Tuning a minibinder against an AraC/XylS-type helix-turn-helix protein

The starting design is a 64-residue, three-helix minibinder. Its target is an HTH araC/xylS-type domain-containing protein from the FCB group, possibly shown here as a single domain.

Target sequence: MTELNIKNMVCDRCIHVVKGELKKIGYETADVGLGYVKIDQNLNKESREKIGNLLSSFGFELLDSDKAKMIERIKNLVISRIHHTDELDLKVNWSTLLSTQLNHDYSFISSLFSSVEGITLEQYIIRQKIERVKELLFYDELSLKEIAYKLDYSSVQHLSTQFKKLQDKHLQILK

Starting binder: DERLARVIRILRRFARRQRRKVRAGRRSRSEVREMIELFAYFLRSDFNLSDEDFEILMEIKDSR

In silico complex, binder last:
Amino acid sequence: MTELNIKNMVCDRCIHVVKGELKKIGYETADVGLGYVKIDQNLNKESREKIGNLLSSFGFELLDSDKAKMIERIKNLVISRIHHTDELDLKVNWSTLLSTQLNHDYSFISSLFSSVEGITLEQYIIRQKIERVKELLFYDELSLKEIAYKLDYSSVQHLSTQFKKLQDKHLQILK
Amino acid sequence: DERLARVIRILRRFARRQRRKVRAGRRSRSEVREMIELFAYFLRSDFNLSDEDFEILMEIKDSR
Repeated sequence: MTELNIKNMVCDRCIHVVKGELKKIGYETADVGLGYVKIDQNLNKESREKIGNLLSSFGFELLDSDKAKMIERIKNLVISRIHHTDELDLKVNWSTLLSTQLNHDYSFISSLFSSVEGITLEQYIIRQKIERVKELLFYDELSLKEIAYKLDYSSVQHLSTQFKKLQDKHLQILK
Repeated sequence: DERLARVIRILRRFARRQRRKVRAGRRSRSEVREMIELFAYFLRSDFNLSDEDFEILMEIKDSR
């Protein structure tokens, strides 16, 4: 079984297109999901290139395993720092944290993330902070001032505005 | 309907918890009002409420 990681495959309509095109070239049983294709056989170089060329014609791109691993490392570092720390404040220089932990300059990390995920790394971090705000609201132990301080918002107003904006945008995108 | 009624119950329970904190002197009324508003926005997203149903939540938030 071969798992292929796919850049820009971020919607359900994309899954249907890719599944249909893979069927046309002989991969009827391919398991296609957001950002991946699983094929129930080993692929030689020619077959992998054929699939890559097909995907490129629709604006998608095969990721090599090193790029896919780097994206997962980026996400795990962000999630760990925001969701899995007991620290009372999230005053972090993201460029320093990520470049140091991943041993790459930040411009490389940021560009790779944007190209694969289709959103900026800054927007991803904001999404993770807002998910943490939701969790802290349900846990109901911190005031809004305390939540804003913990997640490095300049004010309750800044947190409130960003929270409301992201909730409306999230609903519109997912519809 | 039944889905909206469940969401209203969740919001009211949360609001009651916040108002107890005001009575206990732990939070200001303005802080609690904002916190309840944010919770209503989250409920809109989590339950995929229509604009009409969300306006009902906002009315309930303001009436308390």

All structures and effects on binding here are computed predictions, presumably reasonable guesses, and none is measured. Residues numbered up to 64 are the binder's, and those above 130 are the target's.

Binder helix 2 lays M35, L38, Y41 and F42 across a hydrophobic patch around target L137, L144 and F163, while E34 and E37 pair with target K164. From helix 1, R17, Q18 and K21 converge on D140 in a target loop.

1. N48D puts a charge on a loop residue that only grazes target L171. With it, the binder is expected to bind about as tightly, so the starting design remains the baseline. D48 brushes K169, and binder R44 loses its salt bridge to D168 at no apparent cost.

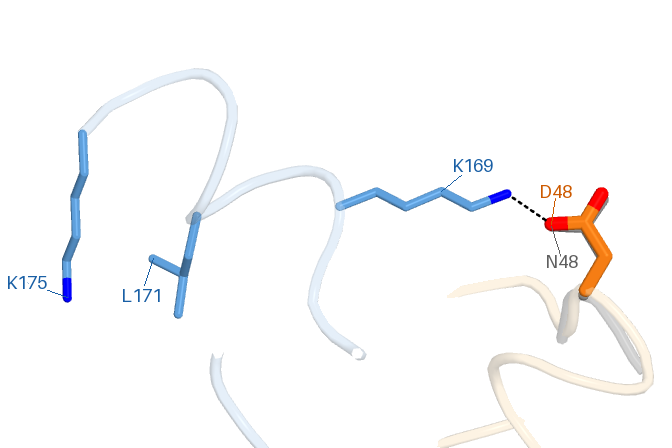
N48D near target K169, L171 and K175, with the old side chain gray, the new one orange and target residues blue. These views use one predicted model apiece and draw its polar contacts as dashes; the discussion ignores those that don't recur across predictions.

2. S45G removes a helix 2 side chain from a residue that hydrogen bonds to target Q167. The variant shows a predicted affinity gain and becomes the baseline. Glycine hardly meets Q167, but Y41 gains a backbone hydrogen bond to it, perhaps because the helix can settle closer.

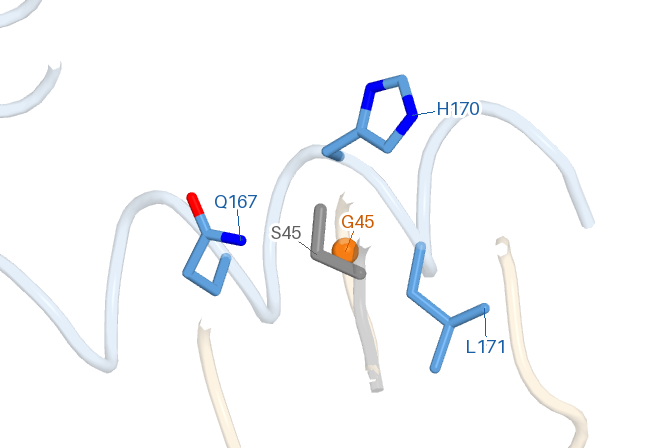
S45G with target Q167, H170 and L171.

3. This candidate combines F14M and Q18D in helix 1 with E31Q in helix 2. F14 skims target L137, Q18 hydrogen bonds to D140, and E31 to the L144 backbone. The variant seems, by prediction, to bind far less strongly than the baseline, and it cannot be placed reliably on the target. Repulsion between D18 and D140 is plausible, but the three effects cannot be separated.

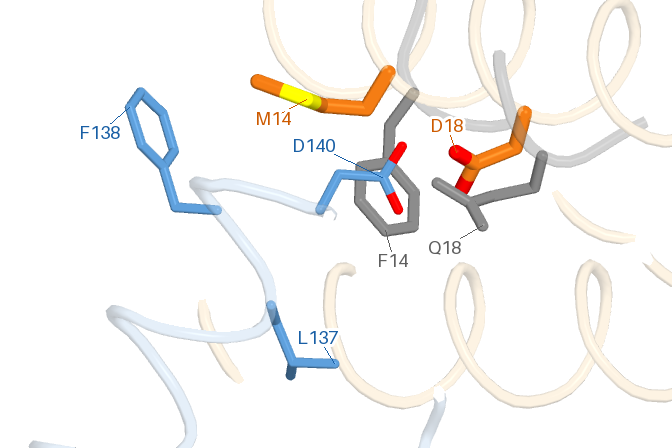
F14M and Q18D with target L137, F138 and D140.

4. G45L puts a branched side chain where glycine just reaches target Q167. Were the binder to take it on, the predicted result would be a large loss of binding. Leucine rests against Q167 and H170, but its bulk probably hinders the helix's close approach.

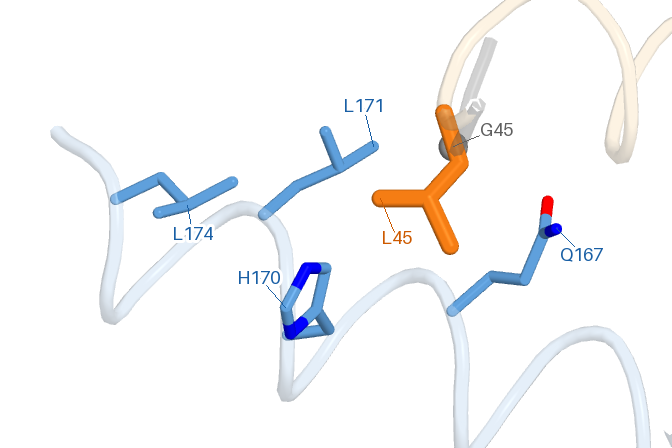
G45L with target Q167, H170, L171 and L174.

5. Y41Q replaces the helix 2 ring lying against target F163, K164 and Q167. With it, the binder is expected to bind much less tightly. Glutamine keeps the K164 contact and the backbone hydrogen bond to Q167 but no longer covers F163, suggesting that the broad aromatic surface matters.

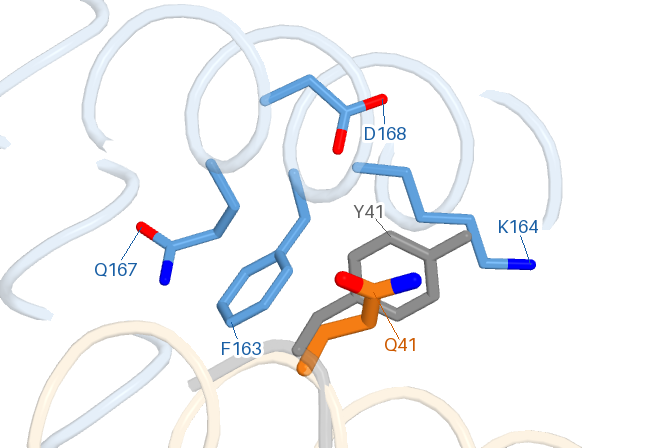
Y41Q with target F163, K164, Q167 and D168.

6. L49Y changes a loop residue with no lasting hold on the target. The prediction is an affinity loss. Tyrosine does not engage the target either, while binder F39 picks up L137 and F138 and the R44 bridge to D168 breaks. That bridge also broke harmlessly in candidate 1, so the contacts leave this result unexplained.

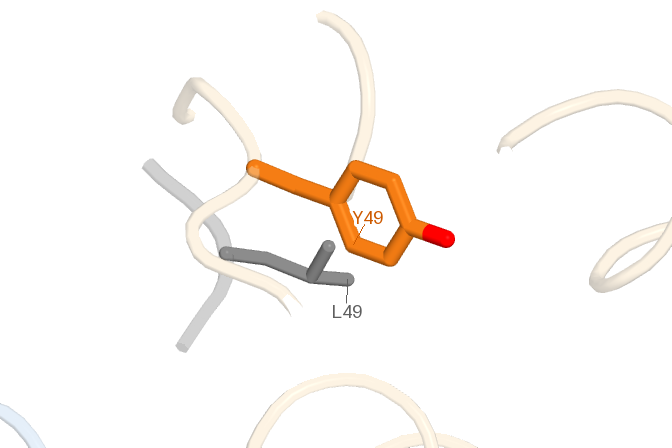
L49Y, with no target residue near enough to draw.

7. V7I, M35F and Y41W come together. V7 in helix 1 is off the interface, M35 lies against target L137 and L144, and Y41 covers F163, K164 and Q167. The modelled variant seems to bind more strongly, and it becomes the baseline. F35 adds S143, W41 adds D168, and binder D46 gains a hydrogen bond to Q167, although R27 leaves S143 and E34 loses its bridge to K164. The larger rings may fill the patch better, but no one substitution can be credited.

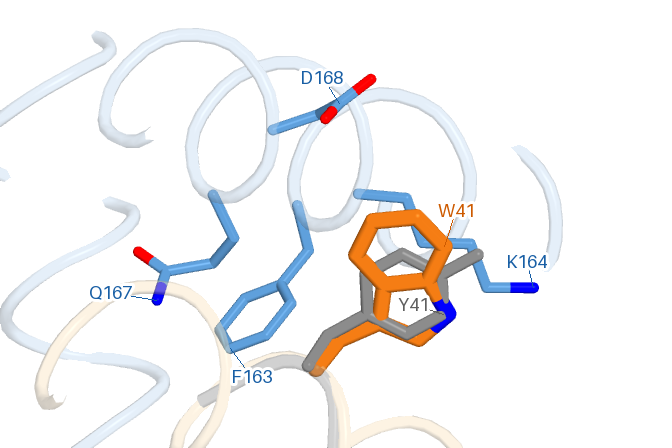
Y41W with target F163, K164, Q167 and D168.

8. Q18Y replaces the helix 1 amide that hydrogen bonds to target D140. Adopting it would be expected to weaken binding. Tyrosine leans on D140 without that bond, and new contacts from binder F14 to F138 and D51 to K169 do not compensate. The carboxylate probably prefers a well-placed donor to a ring.

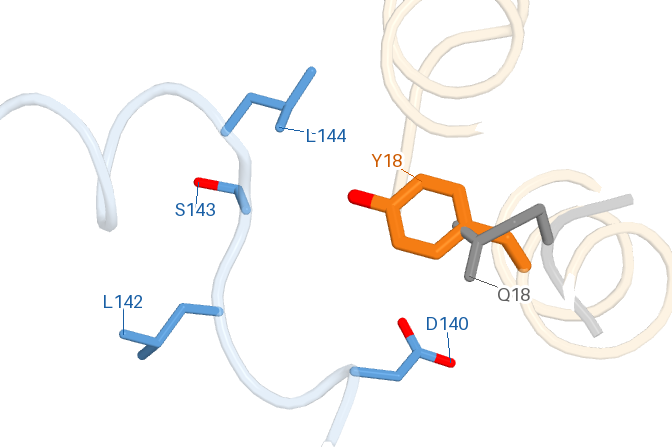
Q18Y with target D140, L142, S143 and L144.

9. L38F enlarges a central helix 2 residue nestled among target L144, S160, F163 and K164. With it, the binder is expected to bind far less tightly. The ring reaches L137 and L159 but leaves K164, and the hydrogen bonds from binder E31 and D46 disappear. Since these lie on either side of position 38, the extra bulk may be shifting the whole helix.

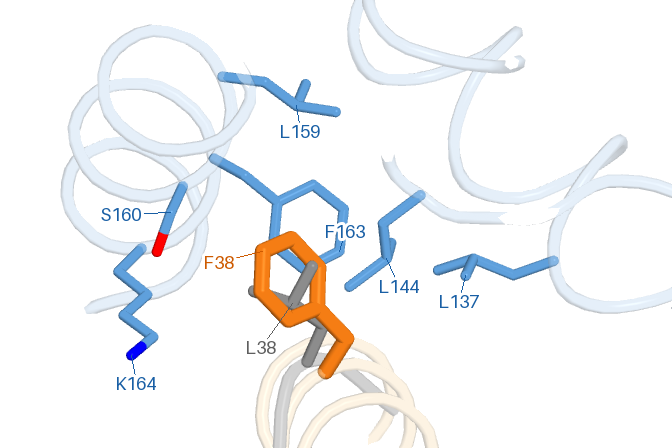
L38F with target L137, L144, L159, S160, F163 and K164.

10. F42T shrinks a helix 2 residue that presses against target K134 and F163 and has a backbone hydrogen bond to Q167. Predicted affinity falls sharply. Threonine retains only K134, and binder W41 and D46 also lose their bonds to Q167. The ring likely both covers F163 and positions this polar network.

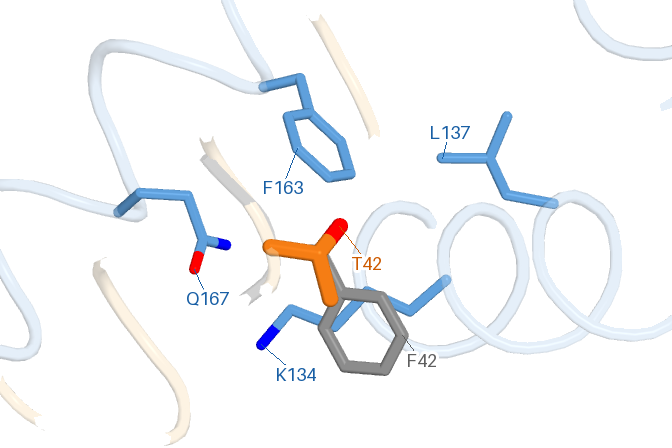
F42T with target K134, L137, F163 and Q167.

11. F42Y adds a hydroxyl to that same ring beside target K134 and F163. In the prediction, it seems to bind about as strongly as the baseline, so F42 stays. Tyrosine preserves the position's contacts, supporting the need for an aromatic ring. Binder E31 loses its bond to the L144 backbone without evident penalty.

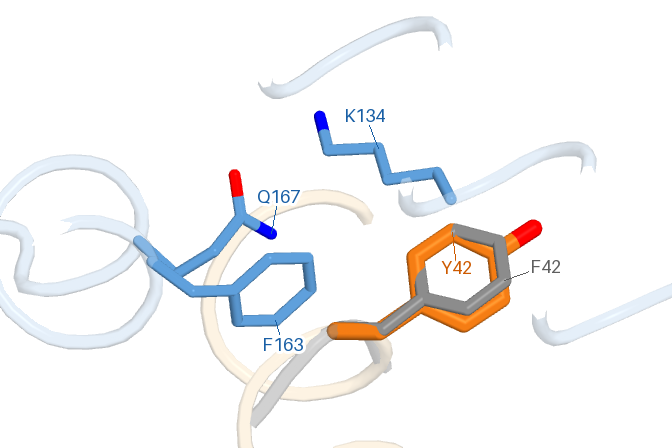
F42Y with target K134, F163 and Q167.

12. K21T removes a helix 1 lysine that both salt-bridges target D140 and hydrogen bonds to its backbone. Were the binder to take this on, the computed result would be weaker binding. Threonine makes no persistent contact, presumably being too short as well as uncharged. The E31 bond to L144 is also lost.

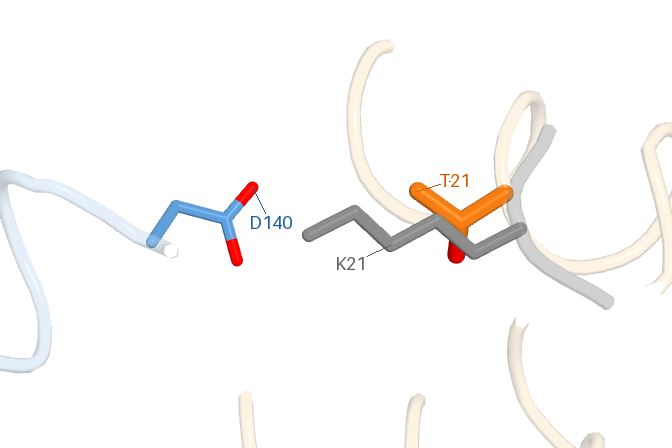
K21T with target D140.

13. K61R swaps one positive residue for another in helix 3, at a site with no stable target contact. With it, the binder is expected to bind more tightly, and this becomes the baseline. Arginine also stays off the target. Binder F39 now meets L137, but the contacts offer no direct explanation.

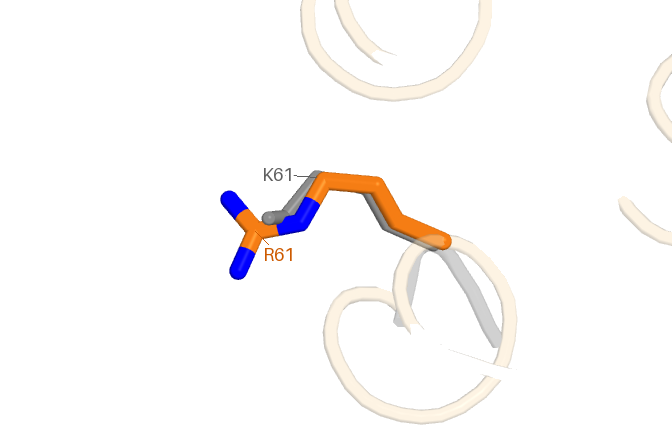
K61R, with no target residue within drawing range.

14. F14Y, E37S and N48D are combined. F14 lightly touches target L137 and D140, E37 lies along K164 in a salt bridge, and N48 is now clear of the target. The variant gives a predicted affinity gain, and all three carry forward. Y14 sits against L137 and hydrogen bonds to its backbone, S37 only skims K164, and D48 stays free. Binder E34 regains its K164 bridge, E31 settles against L144, and L38 reaches L137 as F39 leaves it. Which substitution helps is unresolved.

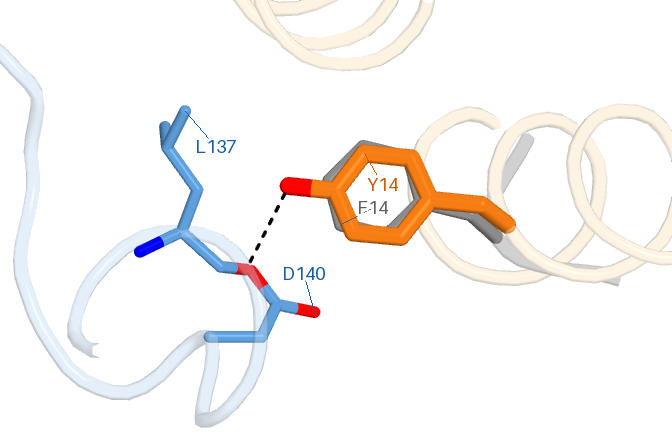
F14Y with target L137 and D140.

15. Y14T removes the ring and hydroxyl that engage target L137. The modelled variant seems to bind about as strongly as the baseline, which keeps Y14. Threonine is out of contact, and other binder residues rearrange: R27 trades D140 and L142 for S143, F35 trades S143 for D140, and F39 regains L137. Either these shifts compensate or the tyrosine contributes little.

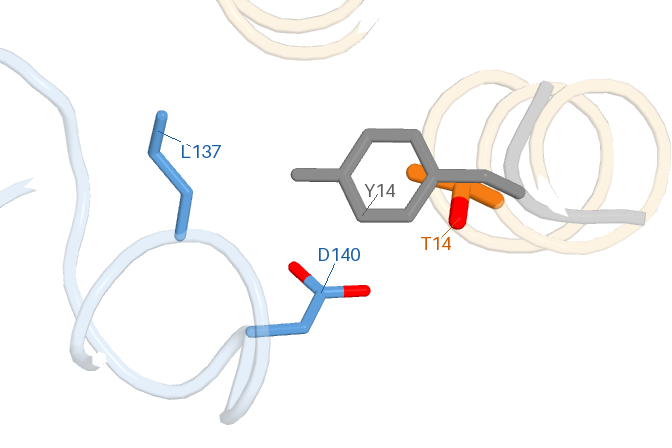
Y14T with target L137 and D140.

16. R27H, L38A and D46E alter three interface residues. Loop residue R27 bonds to target D140 and the L142 backbone, L38 sits among L137, S160, F163 and K164, and D46 in helix 2 bonds to K134 and Q167. Taking on all three would bring a large predicted loss of binding. No trustworthy bound arrangement emerges. A cavity left by alanine is a reasonable suspect, though either other substitution could contribute.

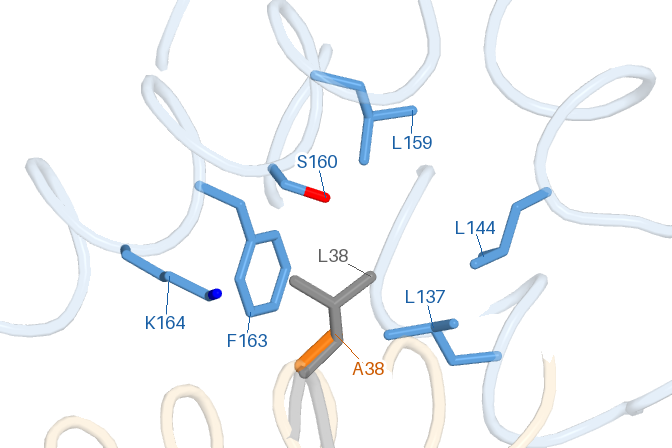
L38A, laid onto the earlier design's pose, with target L137, L144, L159, S160, F163 and K164.

17. G45S restores the original serine where glycine grazes target Q167. With it, the binder is expected to bind much less tightly. Serine touches and hydrogen bonds to Q167, but W41 and F42 both lose their backbone bonds to it, and F39 leaves F138. One new bond apparently displaces a better arrangement, mirroring candidate 2.

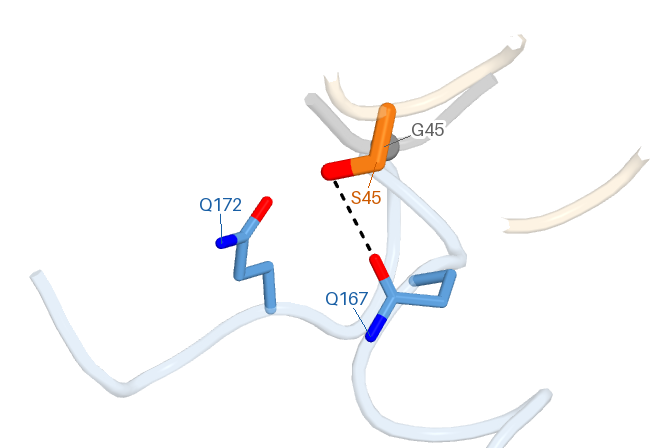
G45S with target Q167 and Q172.

18. R17V removes a helix 1 salt bridge to target D140. Predicted affinity is about level, so R17 stays. Valine scarcely reaches D140, but binder Q18, K21 and R27 may already satisfy that residue.

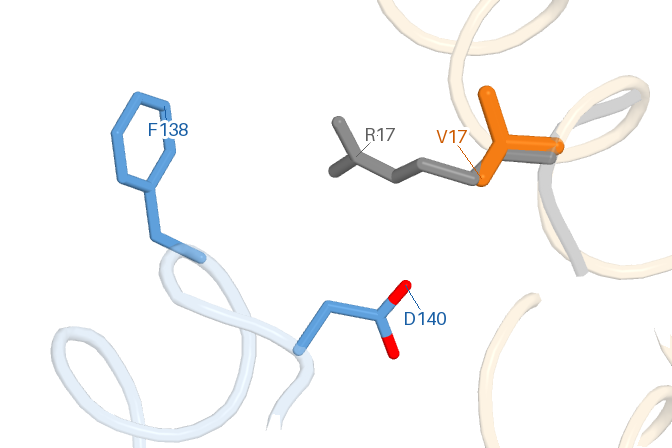
R17V with target F138 and D140.

The best design is candidate 14, which carries V7I, F14Y, M35F, E37S, Y41W, S45G, N48D and K61R. It is predicted to bind far better than the starting design, with a confidently modelled interface.

Final binder: DERLARIIRILRRYARRQRRKVRAGRRSRSEVREFISLFAWFLRGDFDLSDEDFEILMEIRDSR

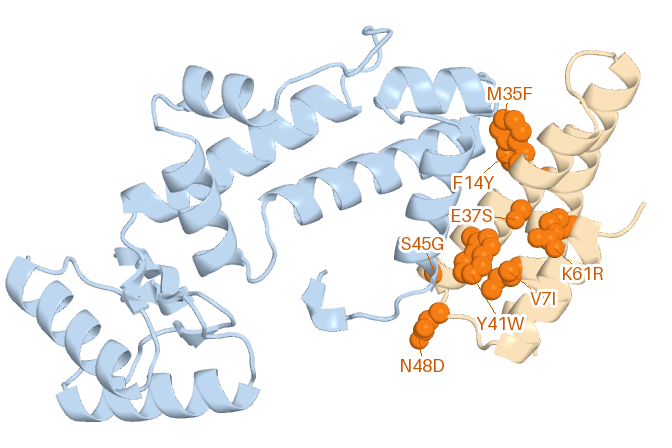
The final complex, with the target pale blue, the binder pale orange and side chains that differ from the start as orange spheres.

The predictions favor a binder whose helix 2 fits closely over target L137, L144 and F163. That means leucine at binder position 38, a large aromatic at 41, and phenylalanine or tyrosine at 42, with F35 and W41 supported only as part of a combination. Glycine is favored at 45, apparently because it lets the backbone bond to target Q167. Around target D140, the predictions favor a hydrogen bond donor like Q18 and a long positive side chain like K21, while positions 14 and 17 each tolerate a smaller residue.

They argue against a ring at 18 or 38, smaller polar residues at 21, 41 or 42, a side chain at 45, and tyrosine at 49. Judge each added contact by what it displaces, since serine and leucine at 45 both touch the target more than glycine does, yet are predicted to bind far worse.